# Fitting a helical minibinder to a PilZ domain protein

This site on a PilZ domain-containing protein from Sphingomonas posed a mixed chemical problem. A target helix exposed several leucines and a glycine, while charged side chains lay beside them and in the neighboring loops. A binder covering the greasy surface would also meet groups that are costly to strip of water.

Target sequence: MFAARVQPERRQSERDEVFYRTRASAVGLGSFSAQVVNISANGFMARTEAEVAIGQTLSIRLPVIGEVKAEVRWSLGGRIGCQFVRMIDLASYLELLGTLLKEAR

Starting binder sequence: MRLRLRRFFRRLERRARRIWRRNGRKDERDYRRYARYVRRLFRRFLELQGFDFSNVPEDVELSEEEARFVLRAARIVLRAVDEHLAYEAALARR

Modelled complex:
Amino acid sequence: MFAARVQPERRQSERDEVFYRTRASAVGLGSFSAQVVNISANGFMARTEAEVAIGQTLSIRLPVIGEVKAEVRWSLGGRIGCQFVRMIDLASYLELLGTLLKEAR
Amino acid sequence: MRLRLRRFFRRLERRARRIWRRNGRKDERDYRRYARYVRRLFRRFLELQGFDFSNVPEDVELSEEEARFVLRAARIVLRAVDEHLAYEAALARR
Repeated sequence: MFAARVQPERRQSERDEVFYRTRASAVGLGSFSAQVVNISANGFMARTEAEVAIGQTLSIRLPVIGEVKAEVRWSLGGRIGCQFVRMIDLASYLELLGTLLKEAR
Repeated sequence: MRLRLRRFFRRLERRARRIWRRNGRKDERDYRRYARYVRRLFRRFLELQGFDFSNVPEDVELSEEEARFVLRAARIVLRAVDEHLAYEAALARR
């Protein structure tokens, strides 16, 4: 059964879908809004109107863990893909994600 | 659907053990300690979403909705575990 199915929807998402509006900041840009739309222990994708550059380090405020640093890896059409400077530890990530998913219910 | 908690946890343990070994870990006592830790995190993760199975007997049959939820939660938790073990393995090679 499962082997007969093509899984196109899973290829781009090794991340968890969320919707979390928050603040971020970066050197030279000050504070700006960002909406996190997916996340993993290694990084996130967000929507923002801020003009952040690839390679730039930003700080983003997340529930449970507070402000964390991430590097912008790509930017496209108002969306940025970011990698956390340090992977979020397992216990903290599951606490964060459980909090985010509770609000989506 | 006839998914009982006991069968669900057996499937979870088989997946977790496979992930453990895939990431270069082979010590059985270390696995058992880690598995207990992950199971605690999994229960906490469910609790944060309003599902508390802490005192539910293992032979209880899950409803279709409950089964879908816990299987999805298991996928999420196991993916996070795999990523963290891979990260630790990469650090150990340094």

All structures and binding outcomes described here came from computation, with no experimental measurement behind them.

In the starting model, binder helix 2 laid Leu41, Phe45, Leu48 and Gln49 along the target helix between Leu90 and Leu101. Binder helix 3 touched the same helix and also reached the target loops around Asp16 and Met87. Each trial made substitutions in the parent, meaning the best design up to that point.

## Helix 2 and the target's leucines

In trial 1, F45Q/L48R/A80G scored far below the parent. Binder Phe45 had rested against target Leu94, Leu97, Gly98 and Leu101, binder Leu48 against target Glu95 and Gly98, and binder Ala80 against target Tyr93. The variant could not be placed reliably on the target. Lost hydrophobic packing and a helix loosened by glycine were both plausible causes.

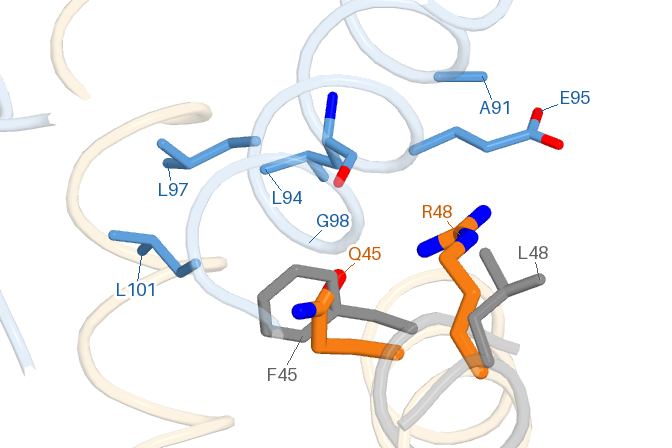
Binder substitutions L48R and F45Q are shown near target Leu94, Glu95, Gly98 and Leu101, with old side chains gray, new ones orange and target residues blue. Each close-up shows one of several predicted models, with close polar atoms joined by dashes; a bond that most other predictions lack is treated as absent in the text.

Trial 2 made F45Q alone, and predicted affinity fell. Glutamine only grazed target Leu94, Gly98 and Leu101, and a new contact between binder Ala80 and target Leu94 did not compensate. A polar amide was probably a poor replacement for a broad nonpolar ring among leucines.

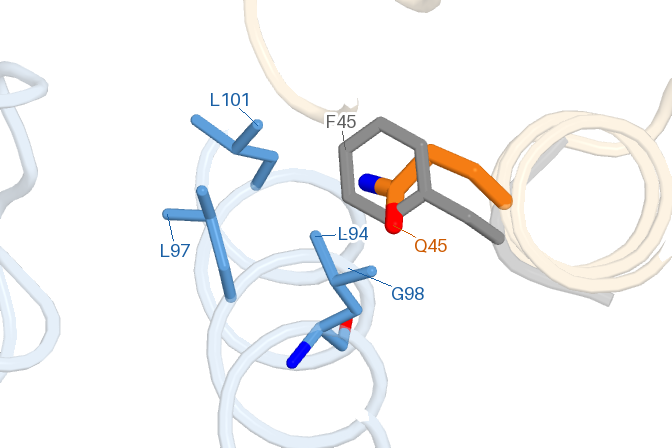
F45Q is shown with target Leu94, Leu97, Gly98 and Leu101.

Q49L, in trial 3, scored about level with the parent and was not kept. Glutamine had touched target Leu101; leucine also reached target Gly98 and made a backbone hydrogen bond to target Arg105. Binder Phe45 meanwhile lost target Leu101, which may have offset the gain.

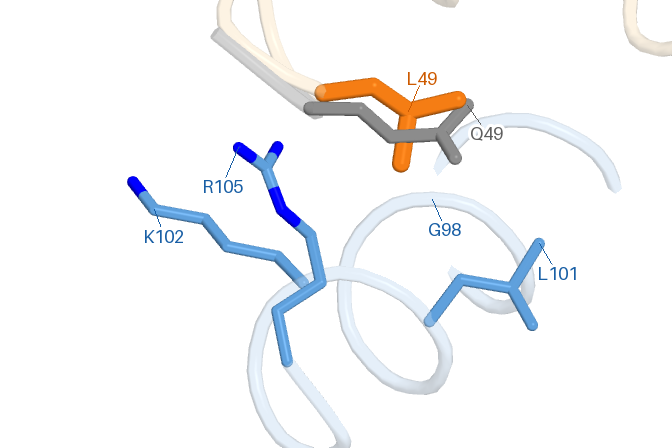
Q49L is shown with target Gly98, Leu101, Lys102 and Arg105.

With L41I/L48A/V81A in trial 4, predicted affinity fell sharply. Binder Leu41 had covered target Leu90, Ala91 and Leu94, and binder Val81 had also met target Leu90. No dependable binding mode emerged. All the replacements were nonpolar, suggesting that size and shape mattered as well as hydrophobicity.

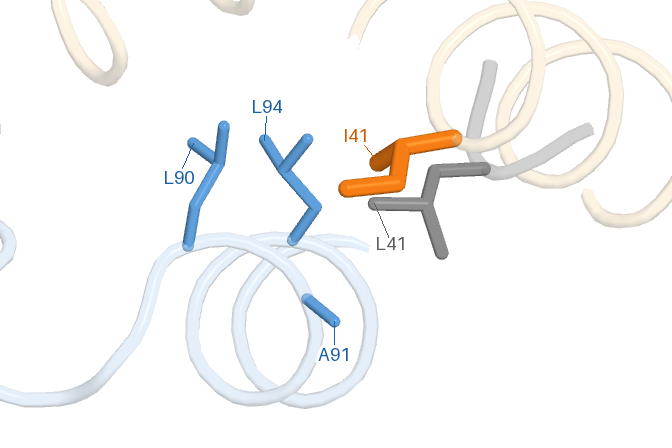
L41I is shown with target Leu90, Ala91 and Leu94.

R44I underperformed in silico in trial 5. Binder Arg44 had formed a salt bridge with target Glu95, whereas isoleucine found no lasting partner. Binder Phe45 also lost target Leu94, and binder Gln49 lost target Leu101, so the charge pair may have helped seat the neighboring side chains.

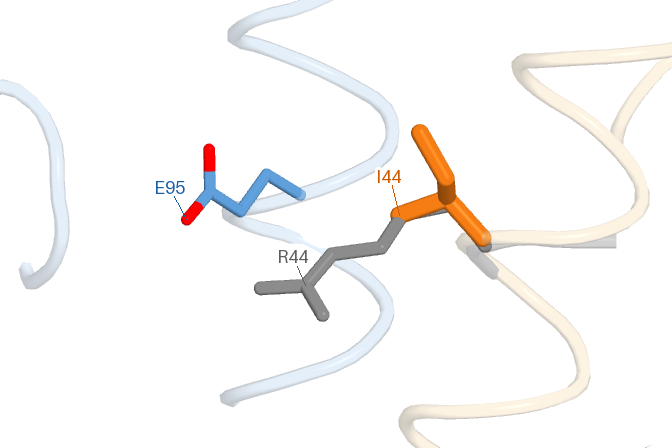
R44I is shown with target Glu95.

## Where helices 2 and 3 met the target

Trial 6, F45V/F51Y/V77I, was expected to reduce affinity greatly. Binder Phe45 and Val77 had converged on target Leu94 from different helices, while Phe51, in a binder loop, had no regular target contact. The variant's placement was uncertain. Valine's short reach at position 45 was a reasonable suspect, but its effect was not isolated.

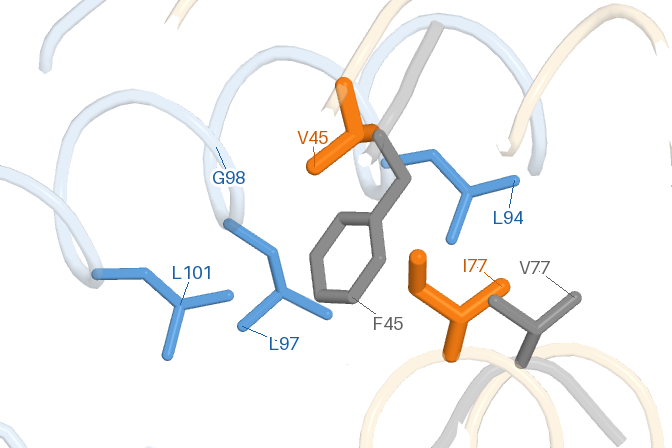
F45V and V77I are shown with target Leu94, Leu97, Gly98 and Leu101.

I76N/V77F/A80L scored below the parent in trial 7. The original helix 3 residues had touched target Asp16, Leu94 and Tyr93, respectively. Larger side chains at binder positions 77 and 80 might have crowded the interface, although there was no trustworthy model in which to check.

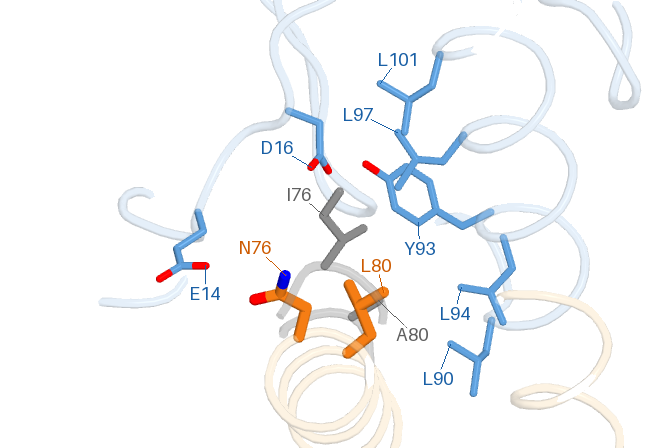
A80L and I76N are shown with target residues including Asp16, Tyr93 and Leu94.

Trial 8 introduced F45W, which lowered predicted affinity. Tryptophan hydrogen-bonded to the backbone of target Leu94 but lacked phenylalanine's contact with target Leu97. Binder Leu48 and Gln49 also lost their packing on target Gly98 and Leu101, respectively. Since both glutamine and a larger aromatic ring had underperformed, the position appeared to favor phenylalanine's particular fit.

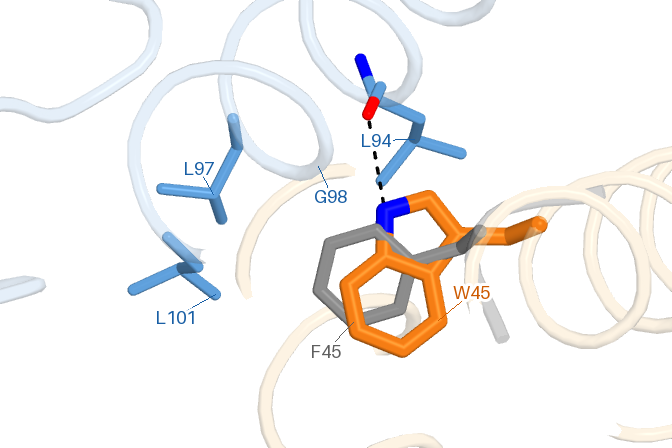
F45W is shown with target Leu94, Leu97, Gly98 and Leu101.

## Behind the contact surface

In trial 9, A16L raised predicted affinity, and the variant became the parent. Neither alanine nor leucine at this position in binder helix 1 made persistent contact with the target, so the interface did not explain the gain. Better packing within the binder was one possibility.

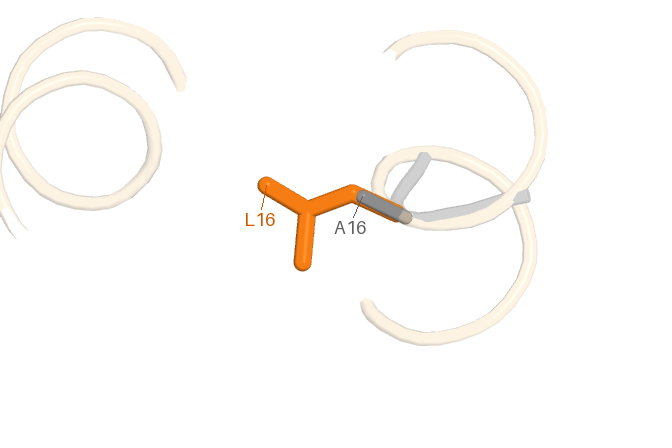
A16L is shown, with no target residue near enough to draw.

Y31F, in trial 10, left predicted affinity essentially unchanged and was dropped. It removed a hydroxyl from binder helix 2 at a position where neither ring engaged the target.

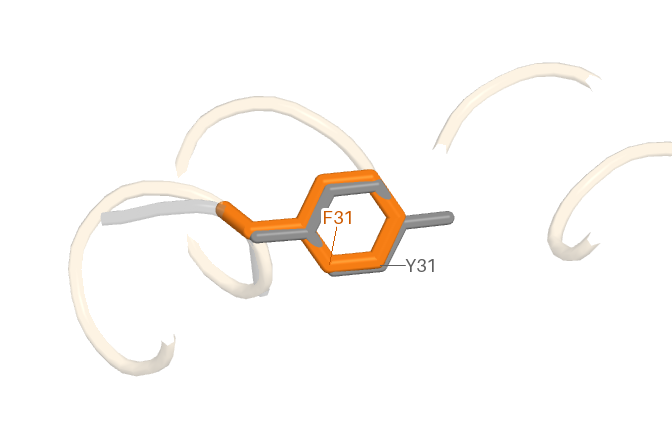
Y31F is shown, with no target residue in drawing range.

## Helix 3 and the target loops

Trial 11 combined Q49L/P57G/H84N and scored far above the parent, so all three substitutions were carried forward with A16L. Binder Leu49 repeated its contacts from trial 3, again with binder Phe45 losing target Leu101. Binder His84 had touched target Met87, Asp89 and Leu90 and hydrogen-bonded to the target backbone at Ile88 and Leu90; asparagine kept only the packing on Leu90. Position 57, in a binder loop, had no stable target contact before or after. The contacts did not account for so large a gain. Replacing rigid proline with flexible glycine may have let the helices settle more comfortably, but no substitution could be credited individually.

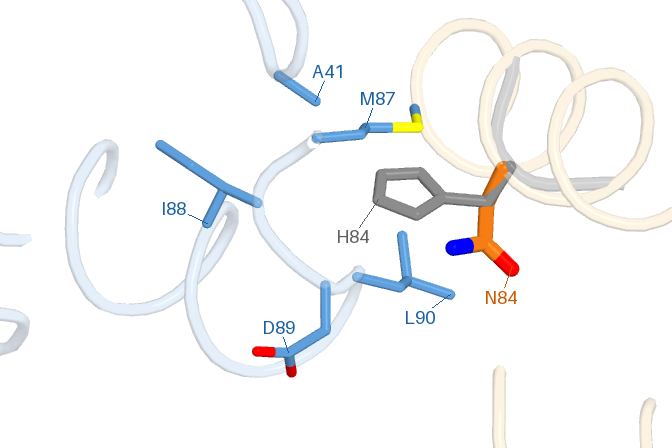
H84N is shown with target Ala41, Met87, Ile88, Asp89 and Leu90.

F9W/R43V/E83L performed about like the new parent in trial 12 and was not retained. Binder positions 9 and 43 had no consistent target partner in either form. Binder Glu83 had only brushed the target loops, and leucine was similarly tentative near target Ala41, Asn42 and Met87.

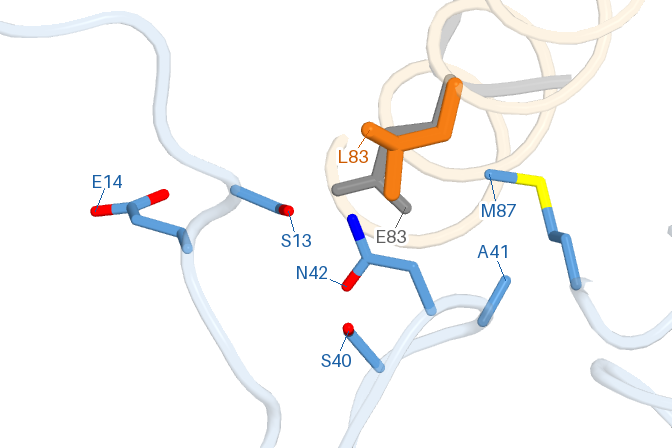
E83L is shown with target residues including Glu14, Ala41, Asn42 and Met87.

After I76L/A80R/E83L in trial 13, predicted affinity fell steeply. Binder position 76 kept only a faint contact with target Asp16, and binder Leu83 met target Arg11. Binder Arg80 gave up alanine's packing on target Tyr93 and merely skimmed target Glu14 and Leu90. As in trial 7, limited room at position 80 was a possible explanation.

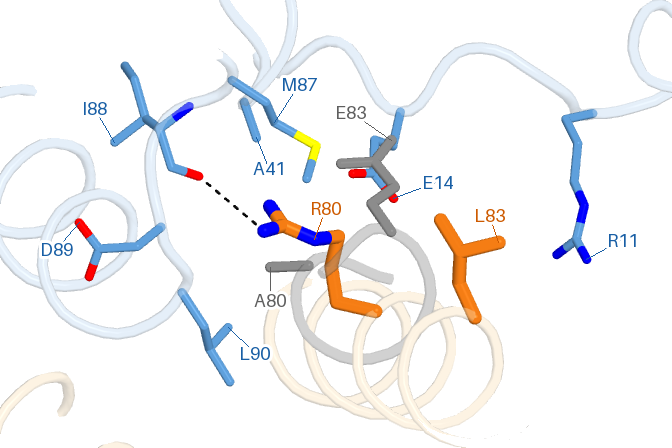
A80R and E83L are shown with target residues including Arg11, Glu14 and Leu90.

Trial 14 isolated E83L, which scored on a par with the parent and did not replace it. Leucine settled against target Ala41 without evident benefit. This suggested that the loss in trial 13 involved I76L, A80R or both.

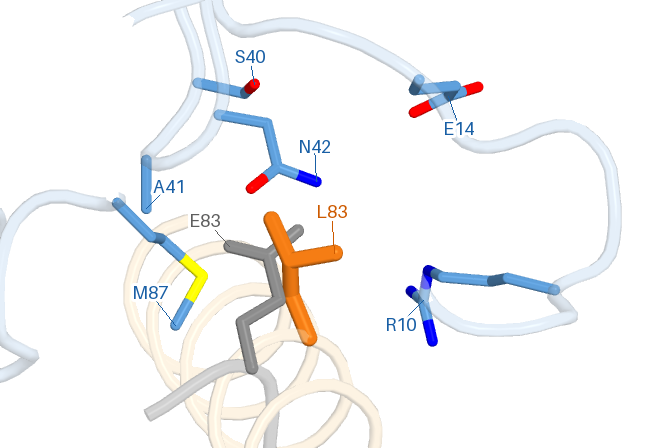
E83L is shown with target Arg10, Glu14, Ser40, Ala41, Asn42 and Met87.

In trial 15, I76N/V77M/N84R underperformed in silico. Binder Asn76 hydrogen-bonded to target Asp16, binder Met77 stayed on target Leu94, and binder Arg84 met target Met87 instead of Leu90. The binder shifted, gaining contacts at target Leu101 and Lys102 but losing its salt bridge and Leu48 packing at target Glu95, along with Ala80's contact with target Tyr93. The new interactions apparently did not repay those losses.

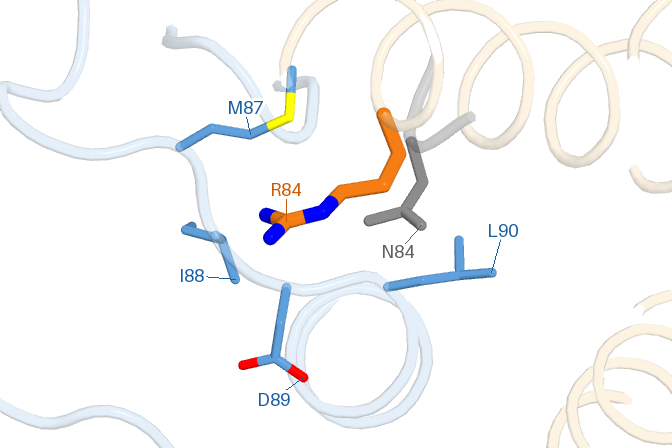
N84R is shown with target Met87, Ile88, Asp89 and Leu90.

## Along the target helix and its flanks

F45I/L49N/Y87V, in trial 16, scored far below the parent. Binder Ile45 kept target Leu94 and Gly98 but missed Leu97, as glutamine and tryptophan had. Binder Asn49 traded leucine's contacts for packing on target Lys102 and hydrogen bonds to the target backbone at Gly98 and Lys102, while binder Val87 stayed on target Met87. Elsewhere, binder Phe69 and Arg72 reached target Leu101, and binder Leu48 left target Glu95. Losing the phenylalanine probably contributed, though its share was unknown.

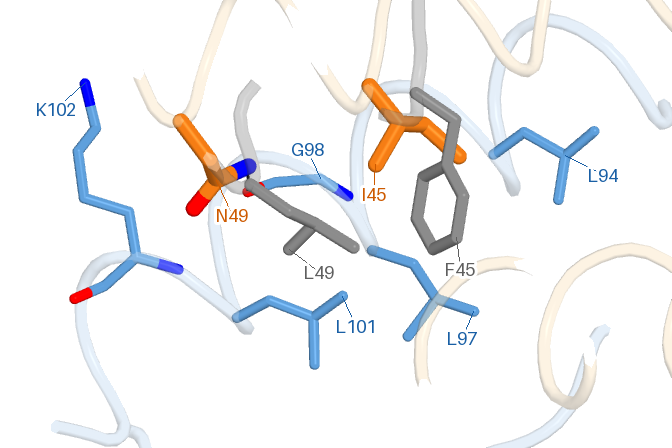
L49N and F45I are shown with target Leu94, Leu97, Gly98, Leu101 and Lys102.

With L48K/L49Q/N84R in trial 17, predicted affinity held steady and the parent stood. Binder Lys48 replaced leucine's packing on target Glu95 with a salt bridge and lay against target Gly98 and Thr99. Binder Gln49 hydrogen-bonded to the backbone of target Gly98, and binder Arg84 met target Met87. These positions seemed able to accept polar side chains, at least together.

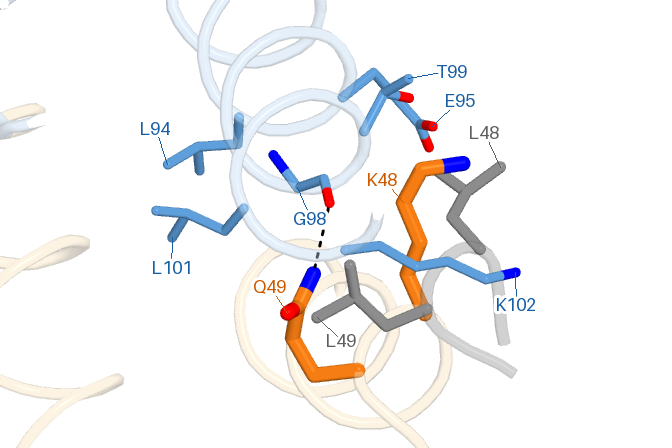
L48K and L49Q are shown with target residues including Glu95, Gly98 and Thr99.

Trial 18, the reversion N84H, made no appreciable difference in silico, so asparagine stayed. Histidine recovered its packing on target Met87 and Asp89 and its hydrogen bonds to the target backbone, a reminder that a richer contact pattern need not score higher. Together with trials 3 and 17, this pointed to P57G or a combined effect behind trial 11, although P57G was never tested alone.

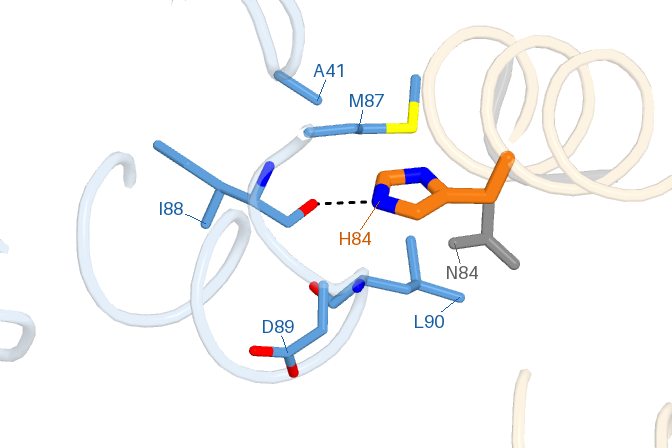
N84H is shown with target Ala41, Met87, Ile88, Asp89 and Leu90.

L41D/E83I/Y87I, in trial 19, was expected to reduce affinity severely. Binder Asp41 scarcely reached target Leu90, Ala91 and Leu94, which leucine had covered. Binder Ile83 had no lasting partner, and binder Ile87 kept target Met87. The binder moved, gaining helix 3 contacts with target Leu97 and Met87 but breaking the salt bridge to target Glu95. A carboxylate facing a nonpolar patch was the likeliest cause, though it was not isolated.

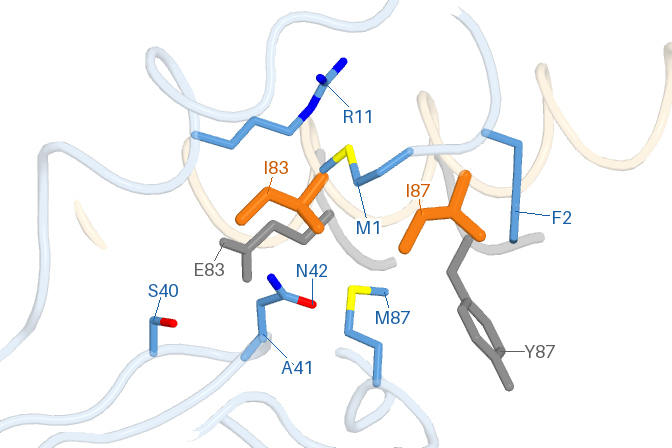
E83I and Y87I are shown with target residues including Ala41, Asn42 and Met87.

## The whole interface

The best design was that of trial 11, carrying A16L/Q49L/P57G/H84N. It scored far above the starting binder, and its interface was modelled with confidence.

Final binder sequence: MRLRLRRFFRRLERRLRRIWRRNGRKDERDYRRYARYVRRLFRRFLELLGFDFSNVGEDVELSEEEARFVLRAARIVLRAVDENLAYEAALARR

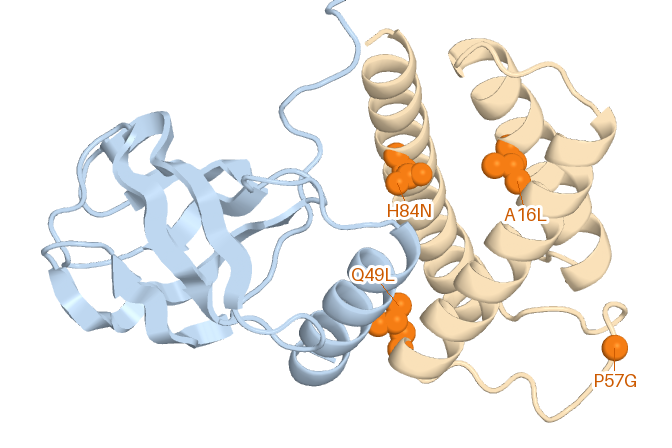
The final complex is shown with the target pale blue, the binder pale orange and side chains that differ from the start as orange spheres.

The predictions favored a closely fitted hydrophobic face on the target helix, with a charge pair beside it. Single substitutions gave the clearest support to binder Phe45, over target Leu94, Leu97 and Gly98, and binder Arg44, opposite target Glu95. Combined substitutions suggested, less firmly, keeping leucine at binder position 41, valines at 77 and 81 against target Leu94 and Leu90, and a small alanine at 80 against target Tyr93. Binder Ile76 and Arg79 met target Asp16, and binder Tyr87 covered target Met87, but none was varied alone.

Binder positions 48, 49, 83 and 84 tolerated some changes of polarity, and positions outside the interface could matter, as Leu16 showed. The predictions argued against replacing binder Phe45, removing the salt bridge to target Glu95 and, more tentatively, placing charge at binder position 41 or bulk at 80.